Scientist: The target is a DUF86 domain-containing protein from an Actinomycetes bacterium: MTRSDDQRIADILDACDELEGVVGMRADGLTPDVVLLRAAERLLEIIGEAANSLSEAGAKQHPDLHWRSIARLRIVLAHHYHRTDPSLIWSYATEQAPALAAALRG

The starting design is an 89-residue minibinder: MRSRAELIEEVEEILRKKFSERMAEILADIVQAFLDFVSGSISSSDLRDFYRLFVREFARDRSSSDRSGLSRLLRMMARFRRKIRERRS

This is the structural model for those sequences.
Amino acid sequence: MTRSDDQRIADILDACDELEGVVGMRADGLTPDVVLLRAAERLLEIIGEAANSLSEAGAKQHPDLHWRSIARLRIVLAHHYHRTDPSLIWSYATEQAPALAAALRG
Amino acid sequence: MRSRAELIEEVEEILRKKFSERMAEILADIVQAFLDFVSGSISSSDLRDFYRLFVREFARDRSSSDRSGLSRLLRMMARFRRKIRERRS
Repeated sequence: MTRSDDQRIADILDACDELEGVVGMRADGLTPDVVLLRAAERLLEIIGEAANSLSEAGAKQHPDLHWRSIARLRIVLAHHYHRTDPSLIWSYATEQAPALAAALRG
Repeated sequence: MRSRAELIEEVEEILRKKFSERMAEILADIVQAFLDFVSGSISSSDLRDFYRLFVREFARDRSSSDRSGLSRLLRMMARFRRKIRERRS
């Protein structure tokens, strides 16, 4: 694995950790939902961009992960410039991002 | 600081000194979204207080990594908003 692949994995893990914090803040009622959703979207963009930049060798370090699906986050989010479905964002944030982080650490 | 636009420019400058270009862009976007959300409910004095809290949180930061940047910003915003709501009650 190259240094840039290591950096991409670290970026993904950092974004997943930040996203967990964003999800946790939904319960406190103080941070506006529109701000939390924007933060979640930007973190998912980081995850998708880093996954898209991963070399084939880096991807093979984690062969159980669907890297193409993860990289597609940047495309899915780019197609939602009119913002149509927050439930998809929160589904990724509460389900897929934690699973991704666990797999990368594991 | 004289206006909301000038506040945002100063926030961006501080963020670019502390974070990667990508993270600074994201954090600035979040600040703008927050200020848009609260714009009808805060005074110019409140806006100055927001900036002071922002500087306290980020200008003293010794971290050179992007880690925790977004969660720190969001917690500061929640603290600011709690303070504003308590003043009105």

How does it sit?

Colleague: Every structure and binding effect here is computed, not measured. Binder helix 2 lies along the target from Pro32 to Glu49, mixing hydrophobic contacts with salt bridges. Helix 4 hydrogen-bonds to target Glu18 at its start and reaches the target's Leu30 loop farther along.

Scientist: Binder Met23 grazes target Ile46, and Ala78 rests on target Leu30. What about Met23 to Lys with Ala78 to Lys?

Colleague: That mutant ranks far worse, with no reliable placement. Charges may be unwelcome beside those hydrophobic residues, though neither mutation is isolated.

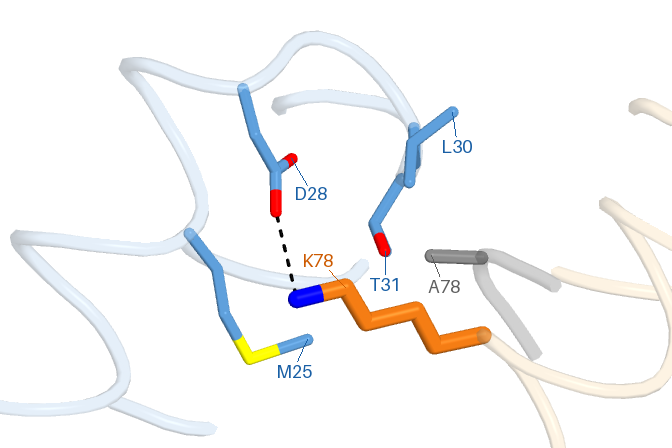
Ala78 to Lys, with the old side chain gray, the new one orange, and target Met25, Asp28, Leu30 and Thr31 blue. Here and below, any dashes link polar atoms that lie close in one sampled model; the description keeps to bonds found in a majority of the models.

Scientist: And Ile30 to Leu, where helix 2 meets target Arg38 and Ala39?

Colleague: It is predicted to destabilize the complex greatly. No dependable pose emerges, so contacts cannot explain why so modest a change matters here.

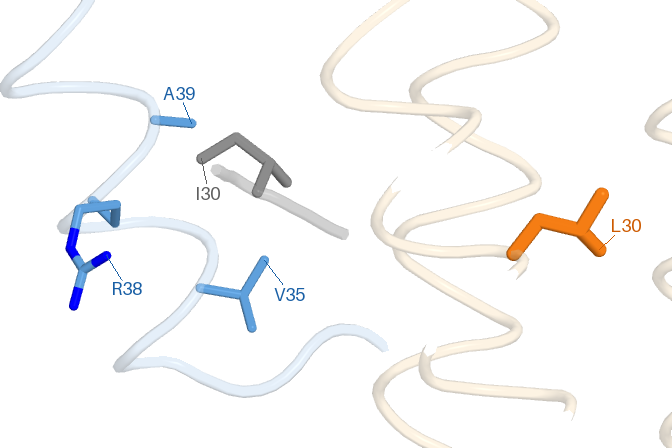
Ile30 to Leu, overlaid on the earlier pose, beside target Val35, Arg38 and Ala39.

Scientist: Binder Arg22 pairs with target Glu45 and Glu49, while Gly69's backbone hydrogen-bonds to target Glu18. What of Arg22 to Gln with Gly69 to Asn?

Colleague: The modelled interaction gets weaker. Gln22 touches target Ile46, but the salt bridges disappear, as do the backbone bonds from binder positions 69 and 71 to Glu18. Either loss could be responsible.

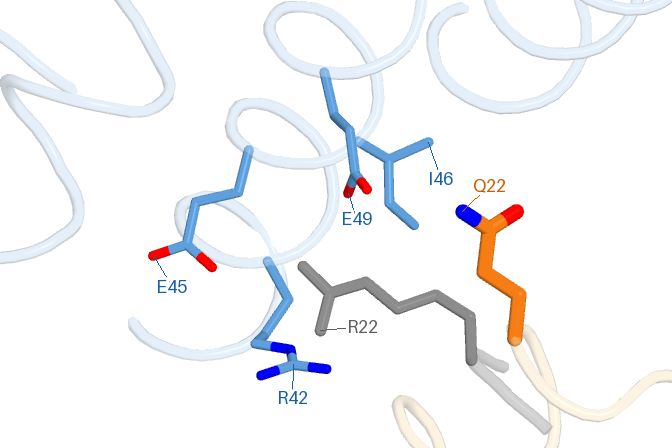
Arg22 to Gln near target Arg42, Glu45, Ile46 and Glu49.

Scientist: Consider Phe34 to Tyr, against target Pro32 and Val35, plus Ala78 to Leu, against target Leu30.

Colleague: The pair ranks much worse and cannot be placed confidently. Both side chains grow, so crowding is plausible.

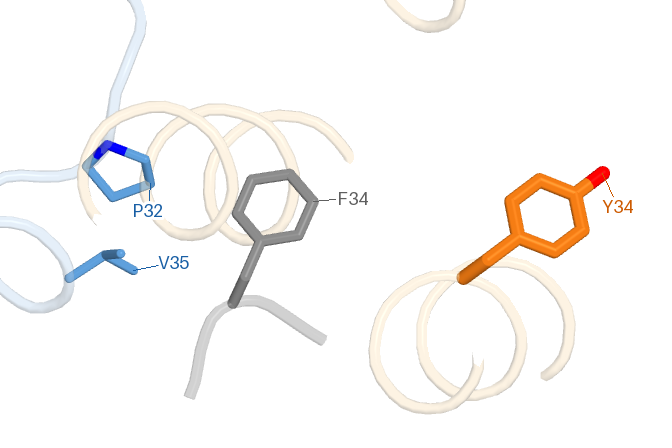
Phe34 to Tyr, overlaid on the earlier pose, beside target Pro32 and Val35.

Scientist: Leu70, early in helix 4, touches target Ala39 and Leu43, and its backbone bonds to target Glu18. What does Leu70 to Ile do?

Colleague: It is predicted to stabilize the complex, and this mutant becomes the template for further mutations. Ile70 keeps the Glu18 and Leu43 contacts, while binder Leu74 takes up Ala39. Branching nearer the backbone may help this hydrophobic cluster fit together.

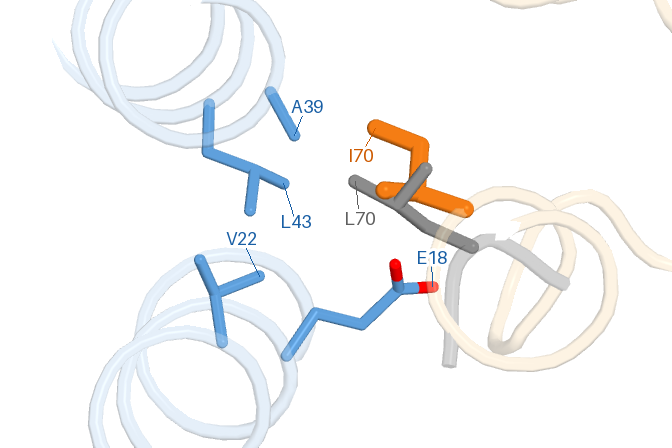
Leu70 to Ile among target Glu18, Val22, Ala39 and Leu43.

Scientist: Binder Leu74 now touches target Met25, Leu36 and Ala39. How does Leu74 to Gln fare?

Colleague: It ranks worse. Gln74 hydrogen-bonds to target Asp28 and the Gly24 backbone, but leaves Leu36 and Ala39 as the binder shifts. The polar bonds probably cannot repay the lost hydrophobic packing.

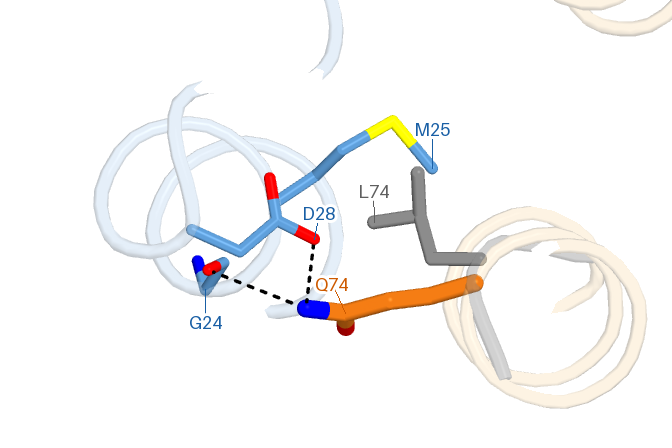
Leu74 to Gln, with the old binder overlaid on the new pose, near target Gly24, Met25 and Asp28.

Scientist: What about Arg22 to Tyr with Arg81 to Gln? Arg22 has its two salt bridges, and Arg81 touches target Pro32 and bonds to the backbone of target Leu30.

Colleague: The modelled interaction gets far weaker, leaving the pose uncertain. Removing polar anchors from both helices may be too costly.

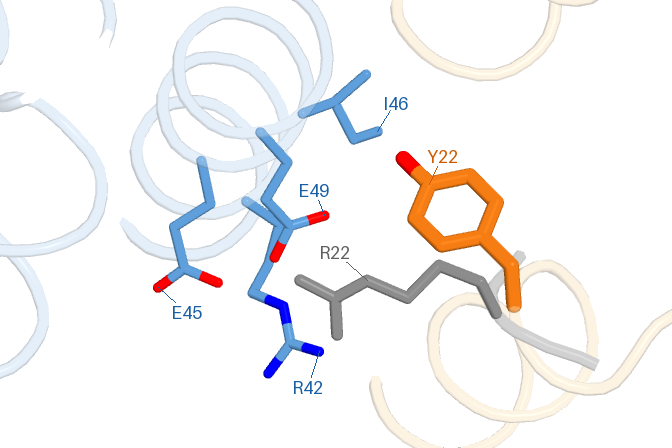
Arg22 to Tyr, overlaid on the earlier pose, near target Arg42, Glu45 and Glu49.

Scientist: Take Phe37 to Ile, against target Pro32 and Val34, with Leu74 to Ile, against target Met25, Leu36 and Ala39.

Colleague: Together they are predicted to destabilize the complex. Ile37 keeps both partners, while Ile74 trades target Ala39 for Thr31. Both remain hydrophobic, which suggests that size or shape matters too.

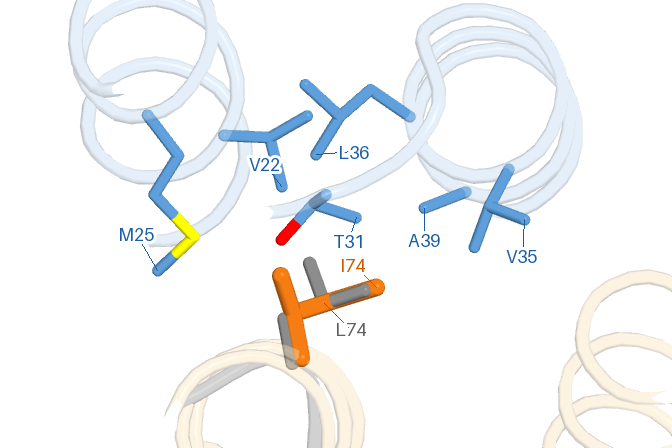
Leu74 to Ile among target Met25, Thr31, Leu36 and Ala39.

Scientist: Binder Arg81 bonds to target Leu30's backbone, and Arg82 leans on that residue. What follows from Arg81 to Leu and Arg82 to Trp?

Colleague: The ranking hardly moves, so the template stays. Both new residues contact Leu30, and Leu81 also touches target Pro32. Hydrophobic packing may offset the missing hydrogen bond.

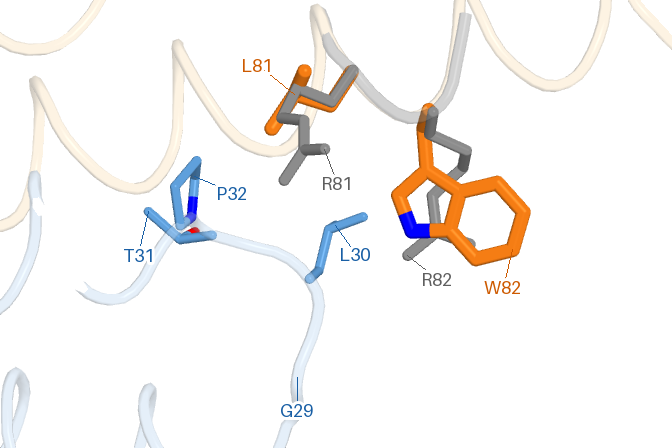
Arg81 to Leu and Arg82 to Trp beside target Gly29, Leu30, Thr31 and Pro32.

Scientist: And Ile30 to Glu with Ile70 to Lys, where the isoleucines meet target Ala39 and Leu43, respectively?

Colleague: That ranks far worse, without a trustworthy pose. Burying charge against this nonpolar patch is the likely cost.

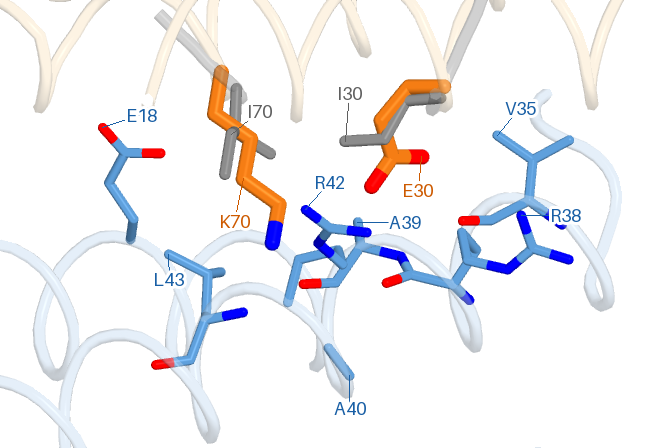
Ile30 to Glu and Ile70 to Lys, overlaid on the earlier pose, near target Glu18, Arg38, Ala39 and Leu43.

Scientist: On helix 2, Ile26 touches target Arg42 and Ile46, and Ala33 touches target Arg38. What about Ile26 to Thr with Ala33 to Leu?

Colleague: The modelled interaction gets stronger, and both mutations join the template. Thr26 lies against target Arg38 and Arg42, and Leu33 spans target Val34 and Arg38. Salt bridges to target Glu49 and Arg42 go, but binder Ile30 and Ile70 gain contacts. Improved packing may outweigh the losses, though neither mutation can be credited alone.

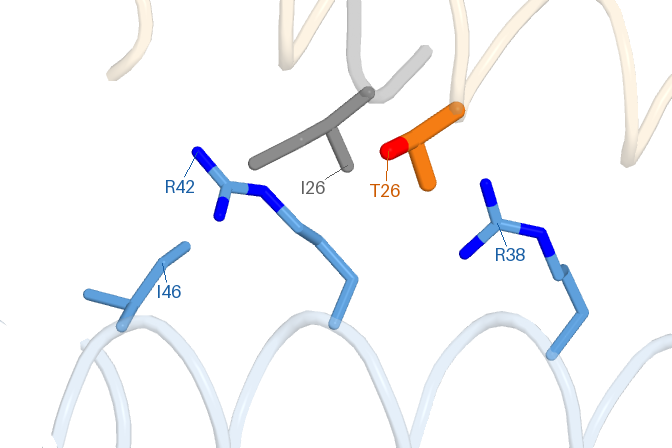
Ile26 to Thr beside target Arg38, Arg42 and Ile46.

Scientist: Binder Ser71 hydrogen-bonds to target Glu18 through backbone and side chain. What does Ser71 to Leu do?

Colleague: It ranks about the same and is not kept. Leu71 retains the backbone bond and adds contacts with target Gly21 and Val22, perhaps compensating for the lost hydroxyl.

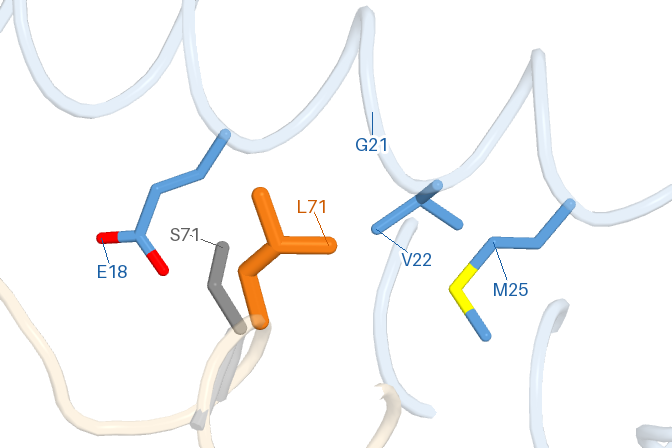
Ser71 to Leu near target Glu18, Gly21, Val22 and Met25.

Scientist: Suppose Ile30 to Leu, against target Arg38 and Ala39, comes with Tyr51 to Ala, on helix 3 with no lasting target contact.

Colleague: Predicted stability is essentially unchanged, and the template stays. Leu30 keeps both partners, and Ala51 remains off the interface. Given its earlier result, leucine's effect seems to depend on context, either the newer template or Ala51.

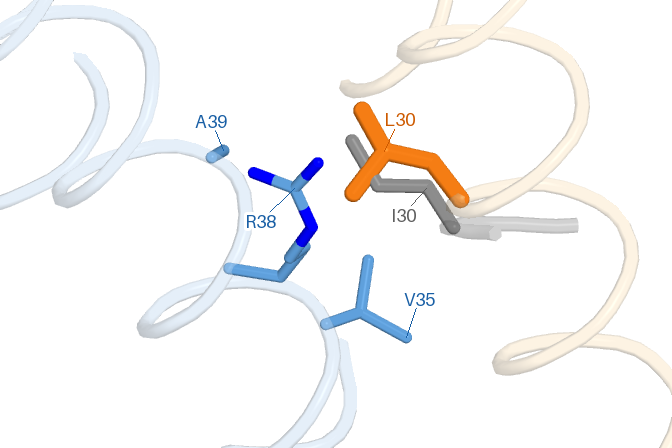
Ile30 to Leu beside target Val35, Arg38 and Ala39.

Scientist: Binder Gly69 has no consistent target contact in this template. And Gly69 to Arg?

Colleague: The modelled interaction holds level, so glycine remains. Arg69 only brushes target Glu18, apparently forming no useful salt bridge.

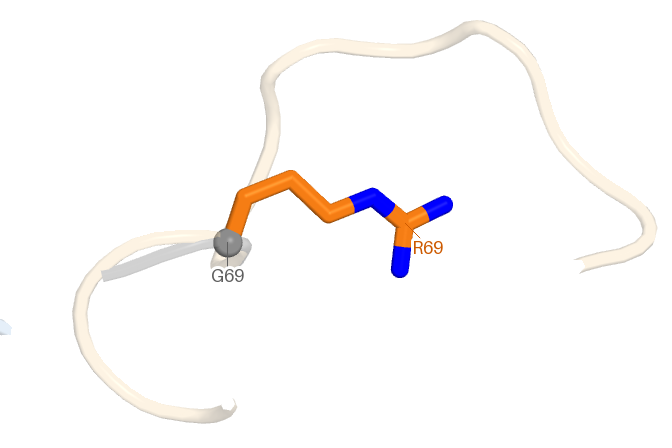
Gly69 to Arg, with no target residue close enough to draw.

Scientist: Binder Ile70 now sits against target Ala39, Arg42 and Leu43. How does Ile70 to Ser fare?

Colleague: It is predicted to destabilize the complex severely, and no convincing pose remains. Small, polar serine probably cannot fill the space that leucine or isoleucine occupies.

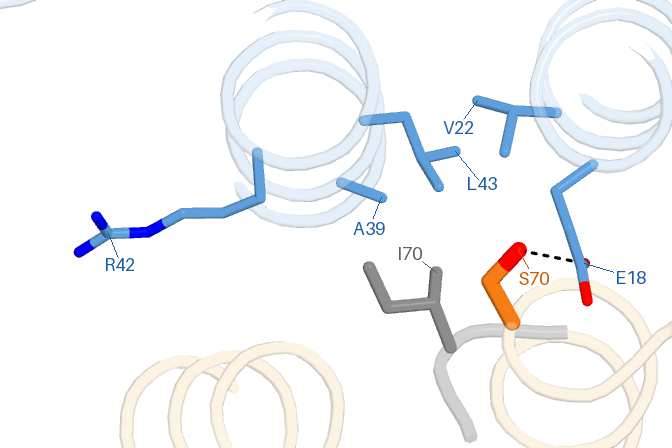
Ile70 to Ser among target Glu18, Val22, Ala39, Arg42 and Leu43.

Scientist: Binder Arg22 pairs with target Glu45 beside the like-charged target Arg42, and Leu33 covers target Val34 and Arg38. What of Arg22 to Tyr with Leu33 to Asp?

Colleague: The mutant ranks much worse. Tyr22 hydrogen-bonds to Glu45, and Asp33 forms a salt bridge with Arg38 but loses Val34. These bonds seemingly cannot replace the old charge pair and hydrophobic cover.

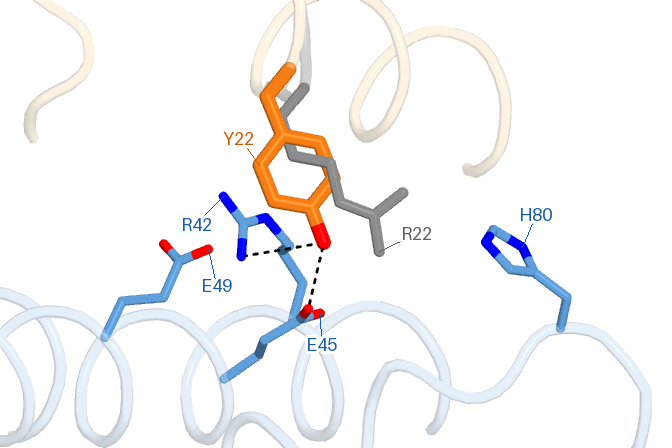
Arg22 to Tyr near target Arg42, Glu45, Glu49 and His80.

Scientist: And Ser68 to Thr, in a loop grazing target Glu18, with Leu74 to Phe, against target Met25 and Leu36?

Colleague: The modelled interaction gets much weaker. Thr68 still only grazes Glu18. Phe74 adds target Thr31, Val35 and Ala39, but binder Ala78, Arg82 and Arg85 all lose target Leu30. The ring may wedge helix 4 away from that loop.

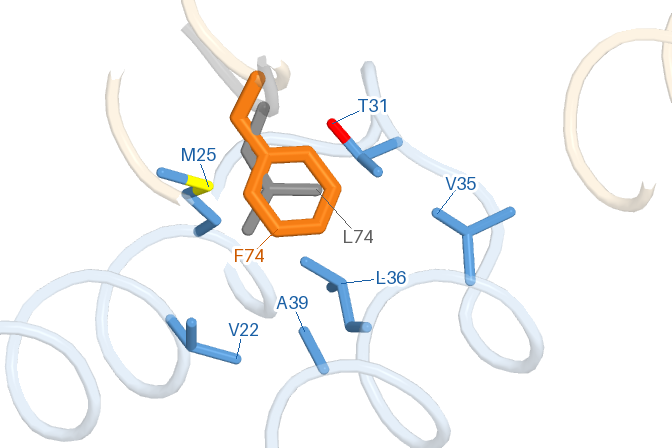
Leu74 to Phe among target Met25, Thr31, Val35, Leu36 and Ala39.

Scientist: Which design ranks best overall?

Colleague: The template carrying Leu70 to Ile, Ile26 to Thr and Ala33 to Leu. It ranks far better than the start and has a confidently predicted interface: MRSRAELIEEVEEILRKKFSERMAETLADIVQLFLDFVSGSISSSDLRDFYRLFVREFARDRSSSDRSGISRLLRMMARFRRKIRERRS

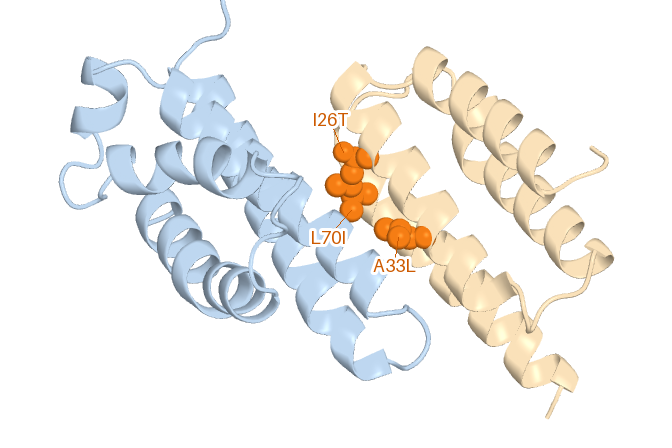
The final complex, with the target pale blue, the binder pale orange and the mutated side chains as orange spheres.

Scientist: So what does this target want from a binder?

Colleague: The predictions favor a closely fitted aliphatic core: binder Ile70 against target Ala39 and Leu43, Leu74 against target Met25 and Leu36, and Ile30 against target Arg38 and Ala39. They also favor Thr26 and Leu33 as a pair along target Arg42, Arg38 and Val34.

Around that core, the preferred design keeps Arg22 paired with target Glu45, Asp29 with target Arg38, Phe34 and Phe37 on target Pro32, a small Ala78 by target Leu30, and a backbone bond from position 71 to target Glu18. Binder positions 69, 71, 81 and 82 tolerate some substitutions without predicted gain.

The predictions disfavor polar residues at binder positions 70 and 74. From paired mutations, and so less certainly, they also disfavor charge at 30 or 33, replacing Arg22, enlarging Ala78 and reshaping Leu74. Extra contacts at one position seem to be worth little if they cost the packing elsewhere.